Student: A glutamine on one of the target's helices is surrounded by hydrogen bonds from our starting nanobody. The target is a plasmid stabilization system protein from Pseudomonadota: MKPAVFHPEALAELQEQAVFYEERSAGLGERFAVQVEAAVSLAVSMPGIGSPYRHGTRRVLPKDFPHSVVYREMADSLVILAVAPFKRKPAYWRHRK

The nanobody begins as: QVQLVESGGGLVQAGGSLRLSCAASRRTFYSSITAWFRQAPGKEREFVAKIIVYGDKTTYGDSVKGRFTISRDKGKNTVYLQMDSLKPEDTAVYYCAAIDYVESQYLNPFRFYWGQGTQVTVSS

Structure prediction before any mutation:
Amino acid sequence: MKPAVFHPEALAELQEQAVFYEERSAGLGERFAVQVEAAVSLAVSMPGIGSPYRHGTRRVLPKDFPHSVVYREMADSLVILAVAPFKRKPAYWRHRK
Amino acid sequence: QVQLVESGGGLVQAGGSLRLSCAASRRTFYSSITAWFRQAPGKEREFVAKIIVYGDKTTYGDSVKGRFTISRDKGKNTVYLQMDSLKPEDTAVYYCAAIDYVESQYLNPFRFYWGQGTQVTVSS
């Protein structure tokens, strides 16, 4: 299987959003991180499972959280381009490589 | 293994000040955000403050806003919590937290990393 590689801005999104959820409720940020990890693991094991999305990407959805894990399969890696809240402007991440 | 280490706790009279520190044990620890939480006996863990590395953006819980200041020393990879005008209600164990990214040929699990906590006691 190809390794998952986070774009630095996608990693920052994951970390910031997880802490945001933890502010709201003890343990919620930890659950968010677990669900993002599960979504990434699924995409790594089955790169075609995500729905086709903008700009040659695919997305998978963490269970129970309003976010998309946006990724692109590359020759030697699966690049995570965004951990995108549903409410953000569509394709705000489109310039990430 | 990444270990977060808090220091600077202690006993202080109401109206006094303390400065807490949070340091990561490894330079390979990668987190864009560090947060402080606290927990008093019998209560839920409560958010205190966070700092986002990019732009040094800070956010505070309502109960500490205006009294506490979070900052970081980029050169030492250390985050500080300056606590002024302390009240007995600030008595708690204070924890720093961060979330890490581990990249390798393995799947990339994400975990919150918590320090062991430092006791702050504010006497009236």

What is around that glutamine?

Tutor: That is target Gln15, held by nanobody Tyr30, Ser32 and Ile99, numbering straight along each chain rather than by an antibody scheme. On one side lie the target's acidic Glu16, Glu22 and Glu23, and on the other its hydrophobic Phe6, Leu11 and Leu14. All structures and binding changes here come from computer prediction, not experiment. Each nanobody mutant is compared with its parent, the best design so far.

Student: What happens with Ile52→Lys, Phe110→Ile and Arg111→His?

Tutor: There is a predicted gain, and this becomes the parent. In CDR2, Ile52 only rests against target Glu16, whereas lysine adds a salt bridge. In CDR3, Ile110 keeps target Leu14 and trades Phe6 for Glu37. Position 111 has no steady contact either way. The charge pairing is a plausible cause, but the mutations are not separated.

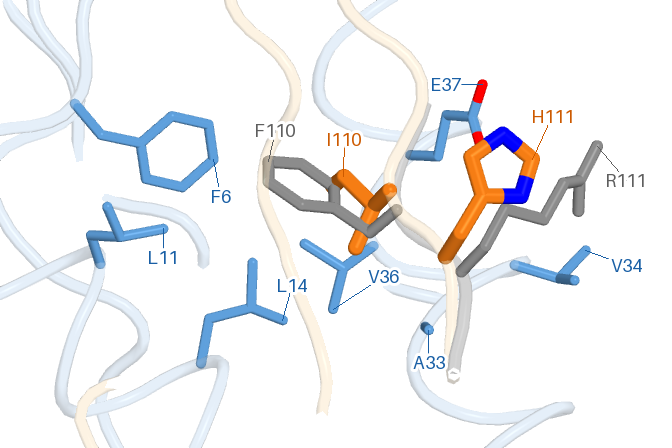
Phe110→Ile and Arg111→His near target Phe6, Leu14 and Glu37, with old side chains gray, new ones orange and target residues blue. The close-ups each come from a single predicted structure, whose polar contacts are dashed; the text follows the consensus of the predictions, so the two can differ.

Student: And Lys50→Asn with Leu107→Glu?

Tutor: Predicted affinity is lower. The salt bridge from CDR2 to target Glu23 becomes a neutral hydrogen bond, and CDR3's Glu107 gives up leucine's packing on target Ser41 and Val44. Both also make the nanobody more negative, which probably suits this acidic site poorly.

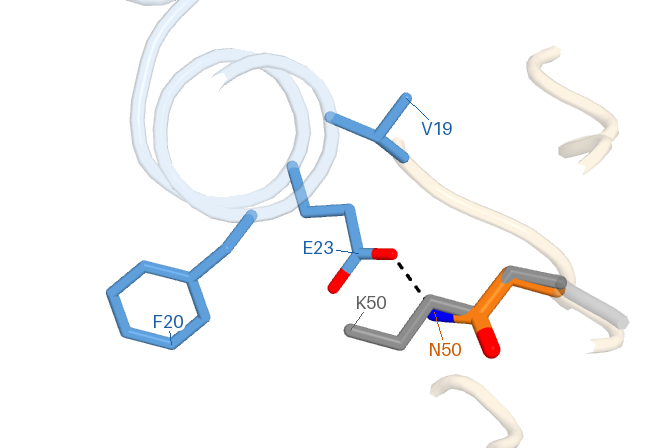
Lys50→Asn beside target Val19, Phe20 and Glu23.

Student: How about Ser31→His and Tyr101→Ser?

Tutor: That pair is predicted to destabilize the complex. Position 31, in CDR1, only grazes target Gln15 either way. Tyr101, in CDR3, covers target Phe6 and Leu11 and hydrogen-bonds to Ala4's backbone. Little serine retains only Leu11, so losing the tyrosine is the likelier problem.

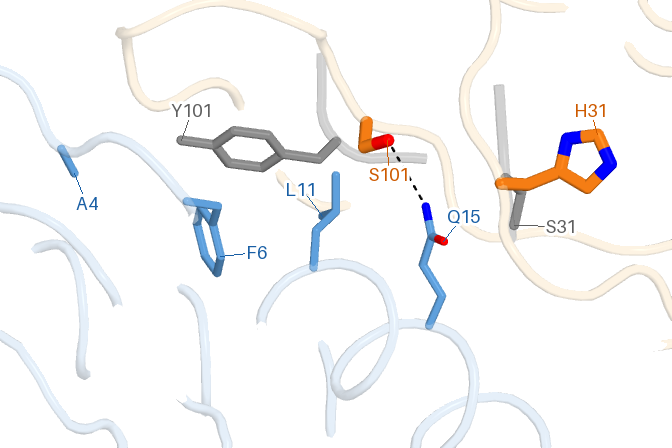
Tyr101→Ser and Ser31→His with target Ala4, Phe6, Leu11 and Gln15.

Student: What about Ser32→Tyr, Lys52→Asn and Phe112→Trp?

Tutor: A large predicted loss. Ser32 fits against target Ala12 and hydrogen-bonds to Gln15, while bulky tyrosine merely brushes Gln15. Asn52 lets go of target Glu16. In CDR3, Trp112 covers the same patch as phenylalanine: target Ala18, Val19, Glu22, Gly29 and Glu30. The visible damage is at 32 and 52, though that does not clear tryptophan.

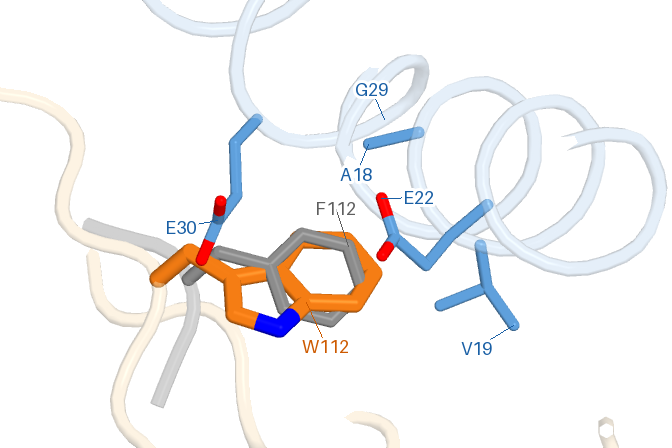
Phe112→Trp against target Ala18, Val19, Glu22, Gly29 and Glu30.

Student: Suppose Phe112→Trp comes with Gln105→Ile and Ile110→Leu.

Tutor: Predicted affinity falls sharply. Position 105, in CDR3, stays at the fringe by target Pro3. Leu110 keeps target Leu14 but loses Glu37, and Trp112 again keeps phenylalanine's neighbors. Such modest contact changes hardly explain the drop. The larger ring may fit badly, but it is not tested alone.

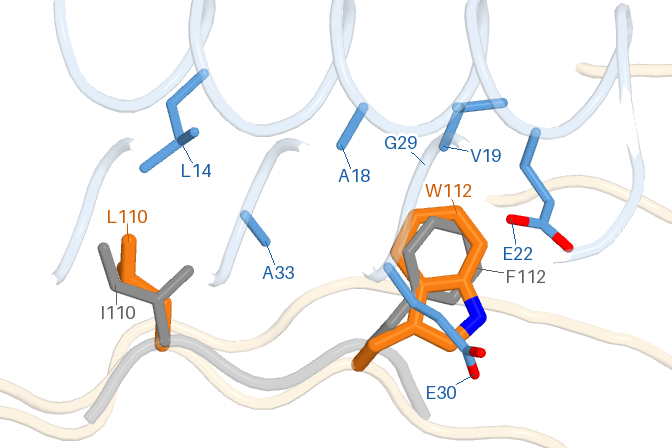
Phe112→Trp and Ile110→Leu near target Leu14, Ala18, Val19 and Glu30.

Student: And Ser32→Ala, Tyr101→Phe and Phe112→Leu?

Tutor: The result is a predicted loss. Without their hydroxyls, position 32 loses its hydrogen bonds to target Gln15, and 101 its bond to Ala4, along with packing on Leu11. Leu112 gains a backbone hydrogen bond with target Glu30 but misses Ala18 and Val19. Nanobody Ile33 also leaves the helix, and new contacts elsewhere apparently do not compensate.

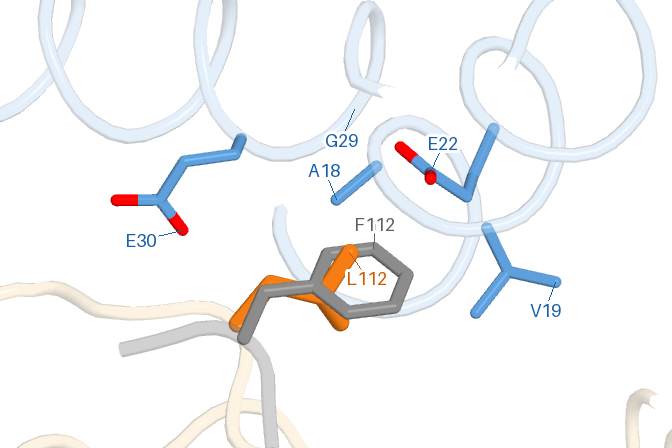
Phe112→Leu facing target Ala18, Val19, Glu22 and Glu30.

Student: What do Ile33→Val and Pro109→His do?

Tutor: They are predicted to stabilize the complex, and both carry forward. In CDR1, the smaller valine still touches target Gln15, Glu16 and Val19. In CDR3, proline has no hydrogen-bond donor and only skims target Glu37, whereas histidine bonds to it. Neighboring Ile110 adds packing on target Val36 and a backbone hydrogen bond with Glu37, suggesting a better-seated loop.

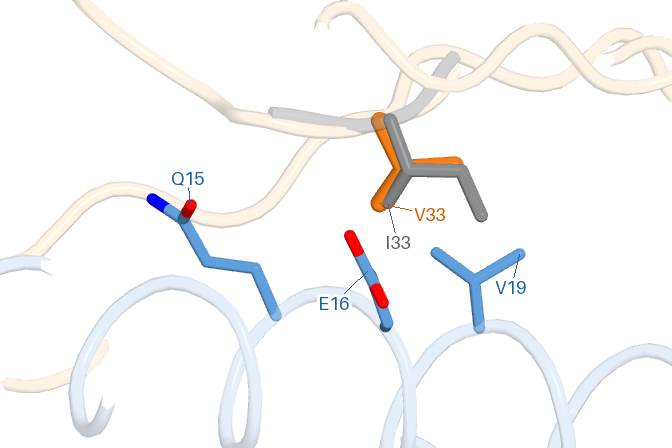
Ile33→Val against target Gln15, Glu16 and Val19.

Student: How do Lys50→Arg and Phe112→Ile fare?

Tutor: Predicted affinity is much lower. Arginine preserves the salt bridge to target Glu23 and adds packing. Ile112, like leucine, makes a backbone bond with target Glu30 but loses Ala18 and Val19. I suspect the missing ring, since a branched chain cannot cover as broad a surface.

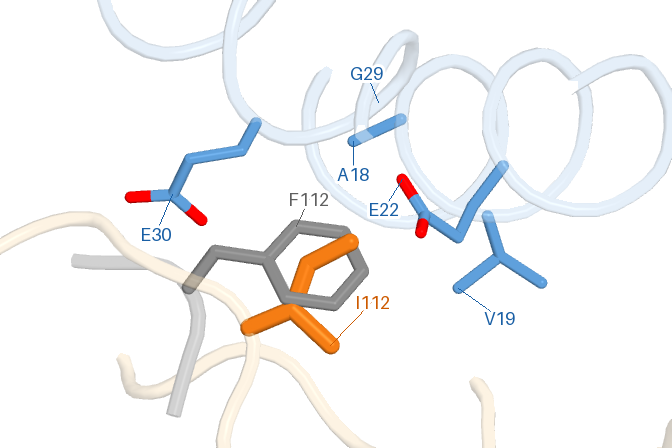
Phe112→Ile by target Ala18, Val19, Gly29 and Glu30.

Student: And Lys52→Arg with Ile110→Leu?

Tutor: These give a predicted loss. Arg52 touches target Glu16 without forming lysine's salt bridge, so positive charge does not guarantee a pairing. Leu110 keeps target Leu14, Ala33 and Glu37 but drops Val36. Either change in shape could be responsible.

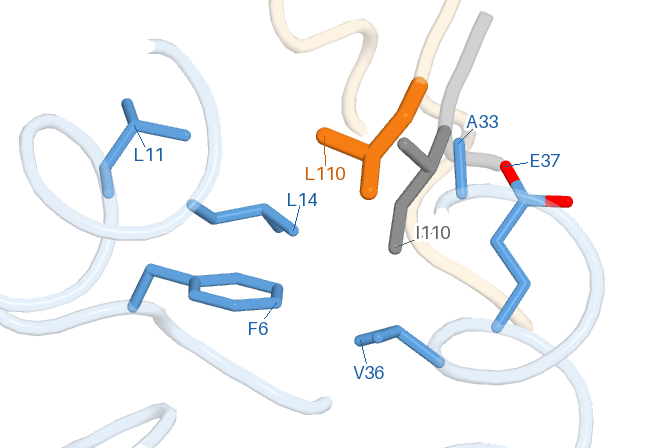
Ile110→Leu among target Leu14, Ala33, Val36 and Glu37.

Student: What about Tyr30→Asn, Tyr54→Arg and Tyr106→Glu?

Tutor: Predicted affinity is essentially unchanged, and the parent stays. Position 30, in CDR1, loses its backbone bond with target Gln15. In CDR2, position 54 shifts from grazing target Ala12 to grazing Glu9, and in CDR3, 106 loses a faint touch on Met1. These side chains seem peripheral.

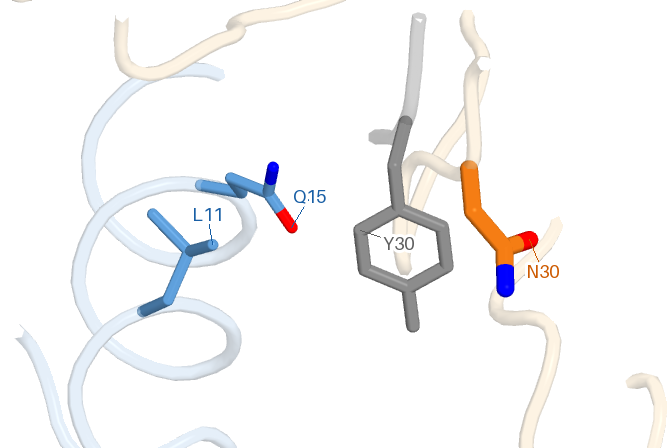
Tyr30→Asn near target Leu11 and Gln15.

Student: Now Val33→Arg, Lys52→Ser and Asn108→Trp?

Tutor: They are predicted to destabilize the complex greatly. Arg33 forms a salt bridge with target Glu16 as Ser52 abandons it. However, nanobody Tyr30 and Ser32 lose their backbone bonds with Gln15, perhaps because arginine crowds CDR1. In CDR3, Trp108 packs only on target Ala4, where asparagine lightly touches a wider area.

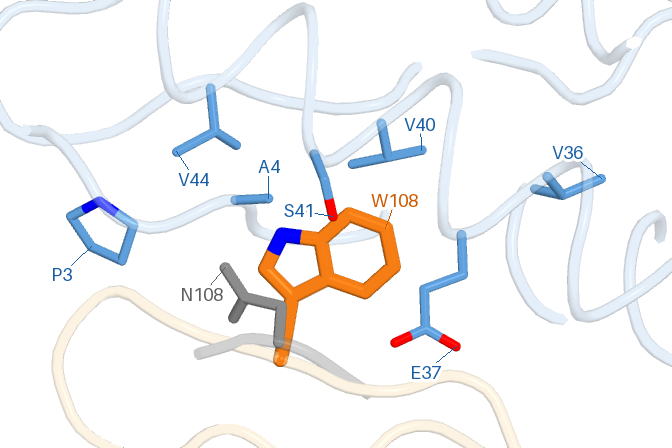
Asn108→Trp near target Ala4, Val40 and Val44.

Student: And Tyr106→Gly with Asn108→Leu?

Tutor: Predicted affinity is higher, making this the new parent. Leu108 packs on target Ala4, Phe6 and Val40, a nonpolar patch that should suit it better than polar asparagine. Gly106 gives up only a glancing contact with target Met1. Leucine offers the clearer explanation, though glycine may help the loop bend.

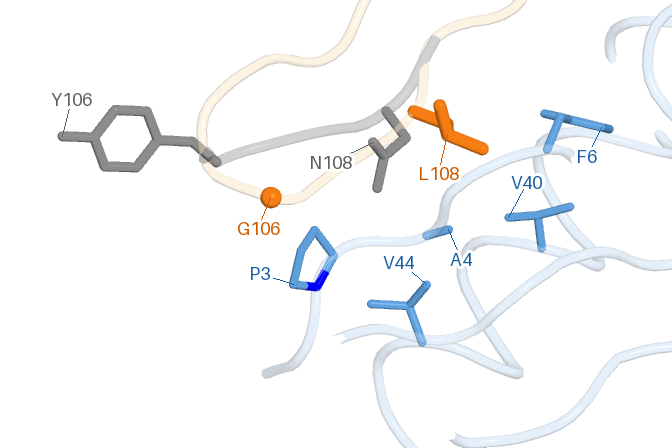
Asn108→Leu and Tyr106→Gly near target Ala4, Phe6 and Val40.

Student: What does Phe112→Gln do alone?

Tutor: It brings a large predicted loss. Glutamine touches target Glu30 and hydrogen-bonds to its backbone, but leaves Ala18, Val19, Glu22 and Gly29. Nanobody Leu108 also slips off target Ala4. This isolates position 112, and suggests that a polar bond cannot replace the ring's broad packing.

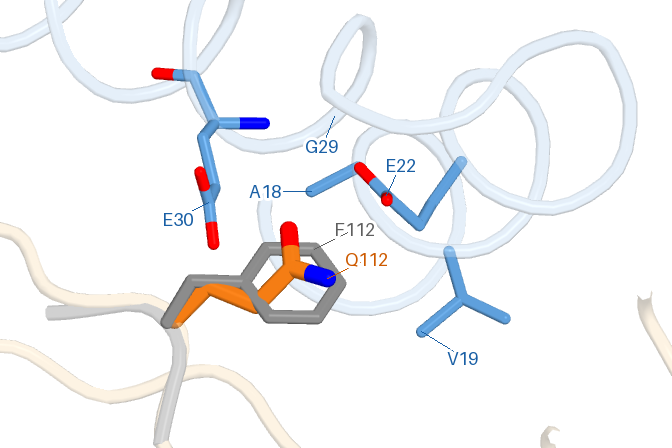
Phe112→Gln beside target Ala18, Val19, Glu22, Gly29 and Glu30.

Student: How about Ser31→Tyr, Thr59→Ile and Gly106→Tyr?

Tutor: Predicted affinity goes down. The restored Tyr106 packs on target Met1, Lys2 and Pro3, and Tyr31 skims the surface from Pro8 to Gln15. In CDR2, Ile59 loses a faint touch on target Glu23, while nanobody Tyr30 loses its backbone bond with Gln15. The contacts identify no clear culprit, but extra packing at the edge is no guarantee of improvement.

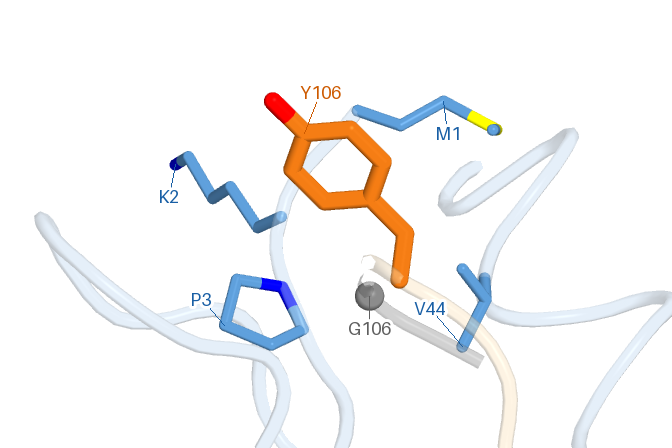
Gly106→Tyr near target Met1, Lys2 and Pro3.

Student: And Ile99→Val alone?

Tutor: That is a predicted gain, and the parent takes it on. This CDR3 position keeps its backbone bond with target Gln15 and its packing on Gln15 and Ala18. Both it and nanobody Lys50 lose contact with Val19. The contacts do not explain the gain, though removing one carbon might relieve crowding.

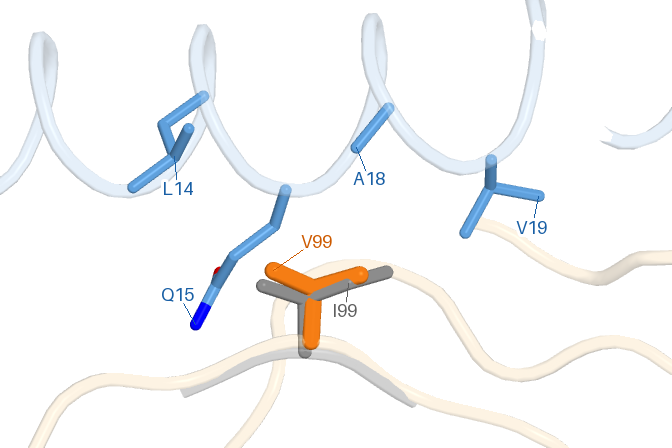
Ile99→Val by target Gln15, Ala18 and Val19.

Student: What about Tyr101→Lys, Ile110→Leu and Phe112→Leu?

Tutor: Predicted affinity is far lower. Lys101 keeps target Leu11 but loses Phe6, and Leu112 again misses Ala18 and Val19. Leu110 retains isoleucine's contacts. Elsewhere, nanobody Val99 and Leu108 lose packing, and Trp114 loses its hydrogen bond to target Glu30. Removing both rings probably loosens CDR3.

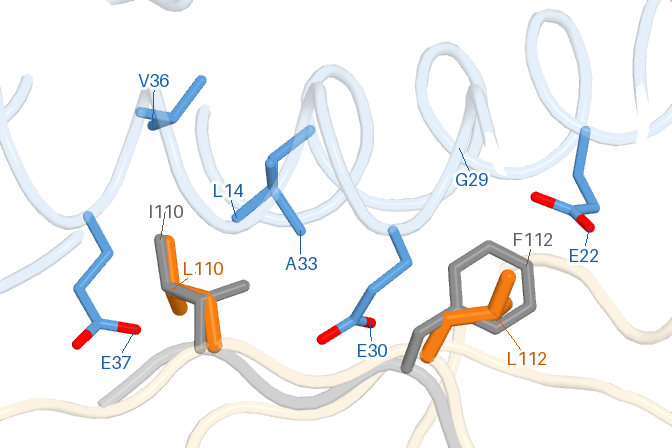
Ile110→Leu and Phe112→Leu with target Leu14, Glu22, Glu30 and Val36.

Student: Which design comes out best overall?

Tutor: The Ile99→Val mutant, which inherits Ile33→Val, Ile52→Lys, Tyr106→Gly, Asn108→Leu, Pro109→His, Phe110→Ile and Arg111→His. Its predicted affinity is much higher than the starting nanobody's, and its interface is modelled with confidence: QVQLVESGGGLVQAGGSLRLSCAASRRTFYSSVTAWFRQAPGKEREFVAKIKVYGDKTTYGDSVKGRFTISRDKGKNTVYLQMDSLKPEDTAVYYCAAVDYVESQGLLHIHFYWGQGTQVTVSS

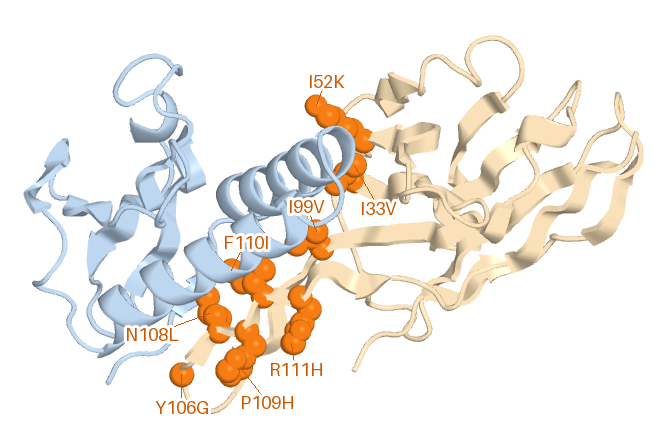
The final complex, with the target pale blue, the nanobody pale orange and side chains that differ from the start as orange spheres.

Student: So what does this target want from a binder?

Tutor: The predictions favor small residues along the Gln15 helix: serine at nanobody position 32 for hydrogen bonding, and valines at 33 and 99. They favor lysines at 50 and 52 for target Glu23 and Glu16, with framework Arg45 pairing with Glu22 and Trp114 bonding to Glu30.

In CDR3, they favor Phe112 across target Ala18 and Val19, Tyr101 over Phe6 and Leu11, Leu108 against Ala4, Phe6 and Val40, and Ile110 between Leu14 and Val36, with His109 bonding to Glu37. They argue against replacing Phe112 or Tyr101, adding bulk at 32 or 33, or giving up the lysine salt bridges. Only the preferences at 99 and 112 rest on single mutations, so the others are less certain.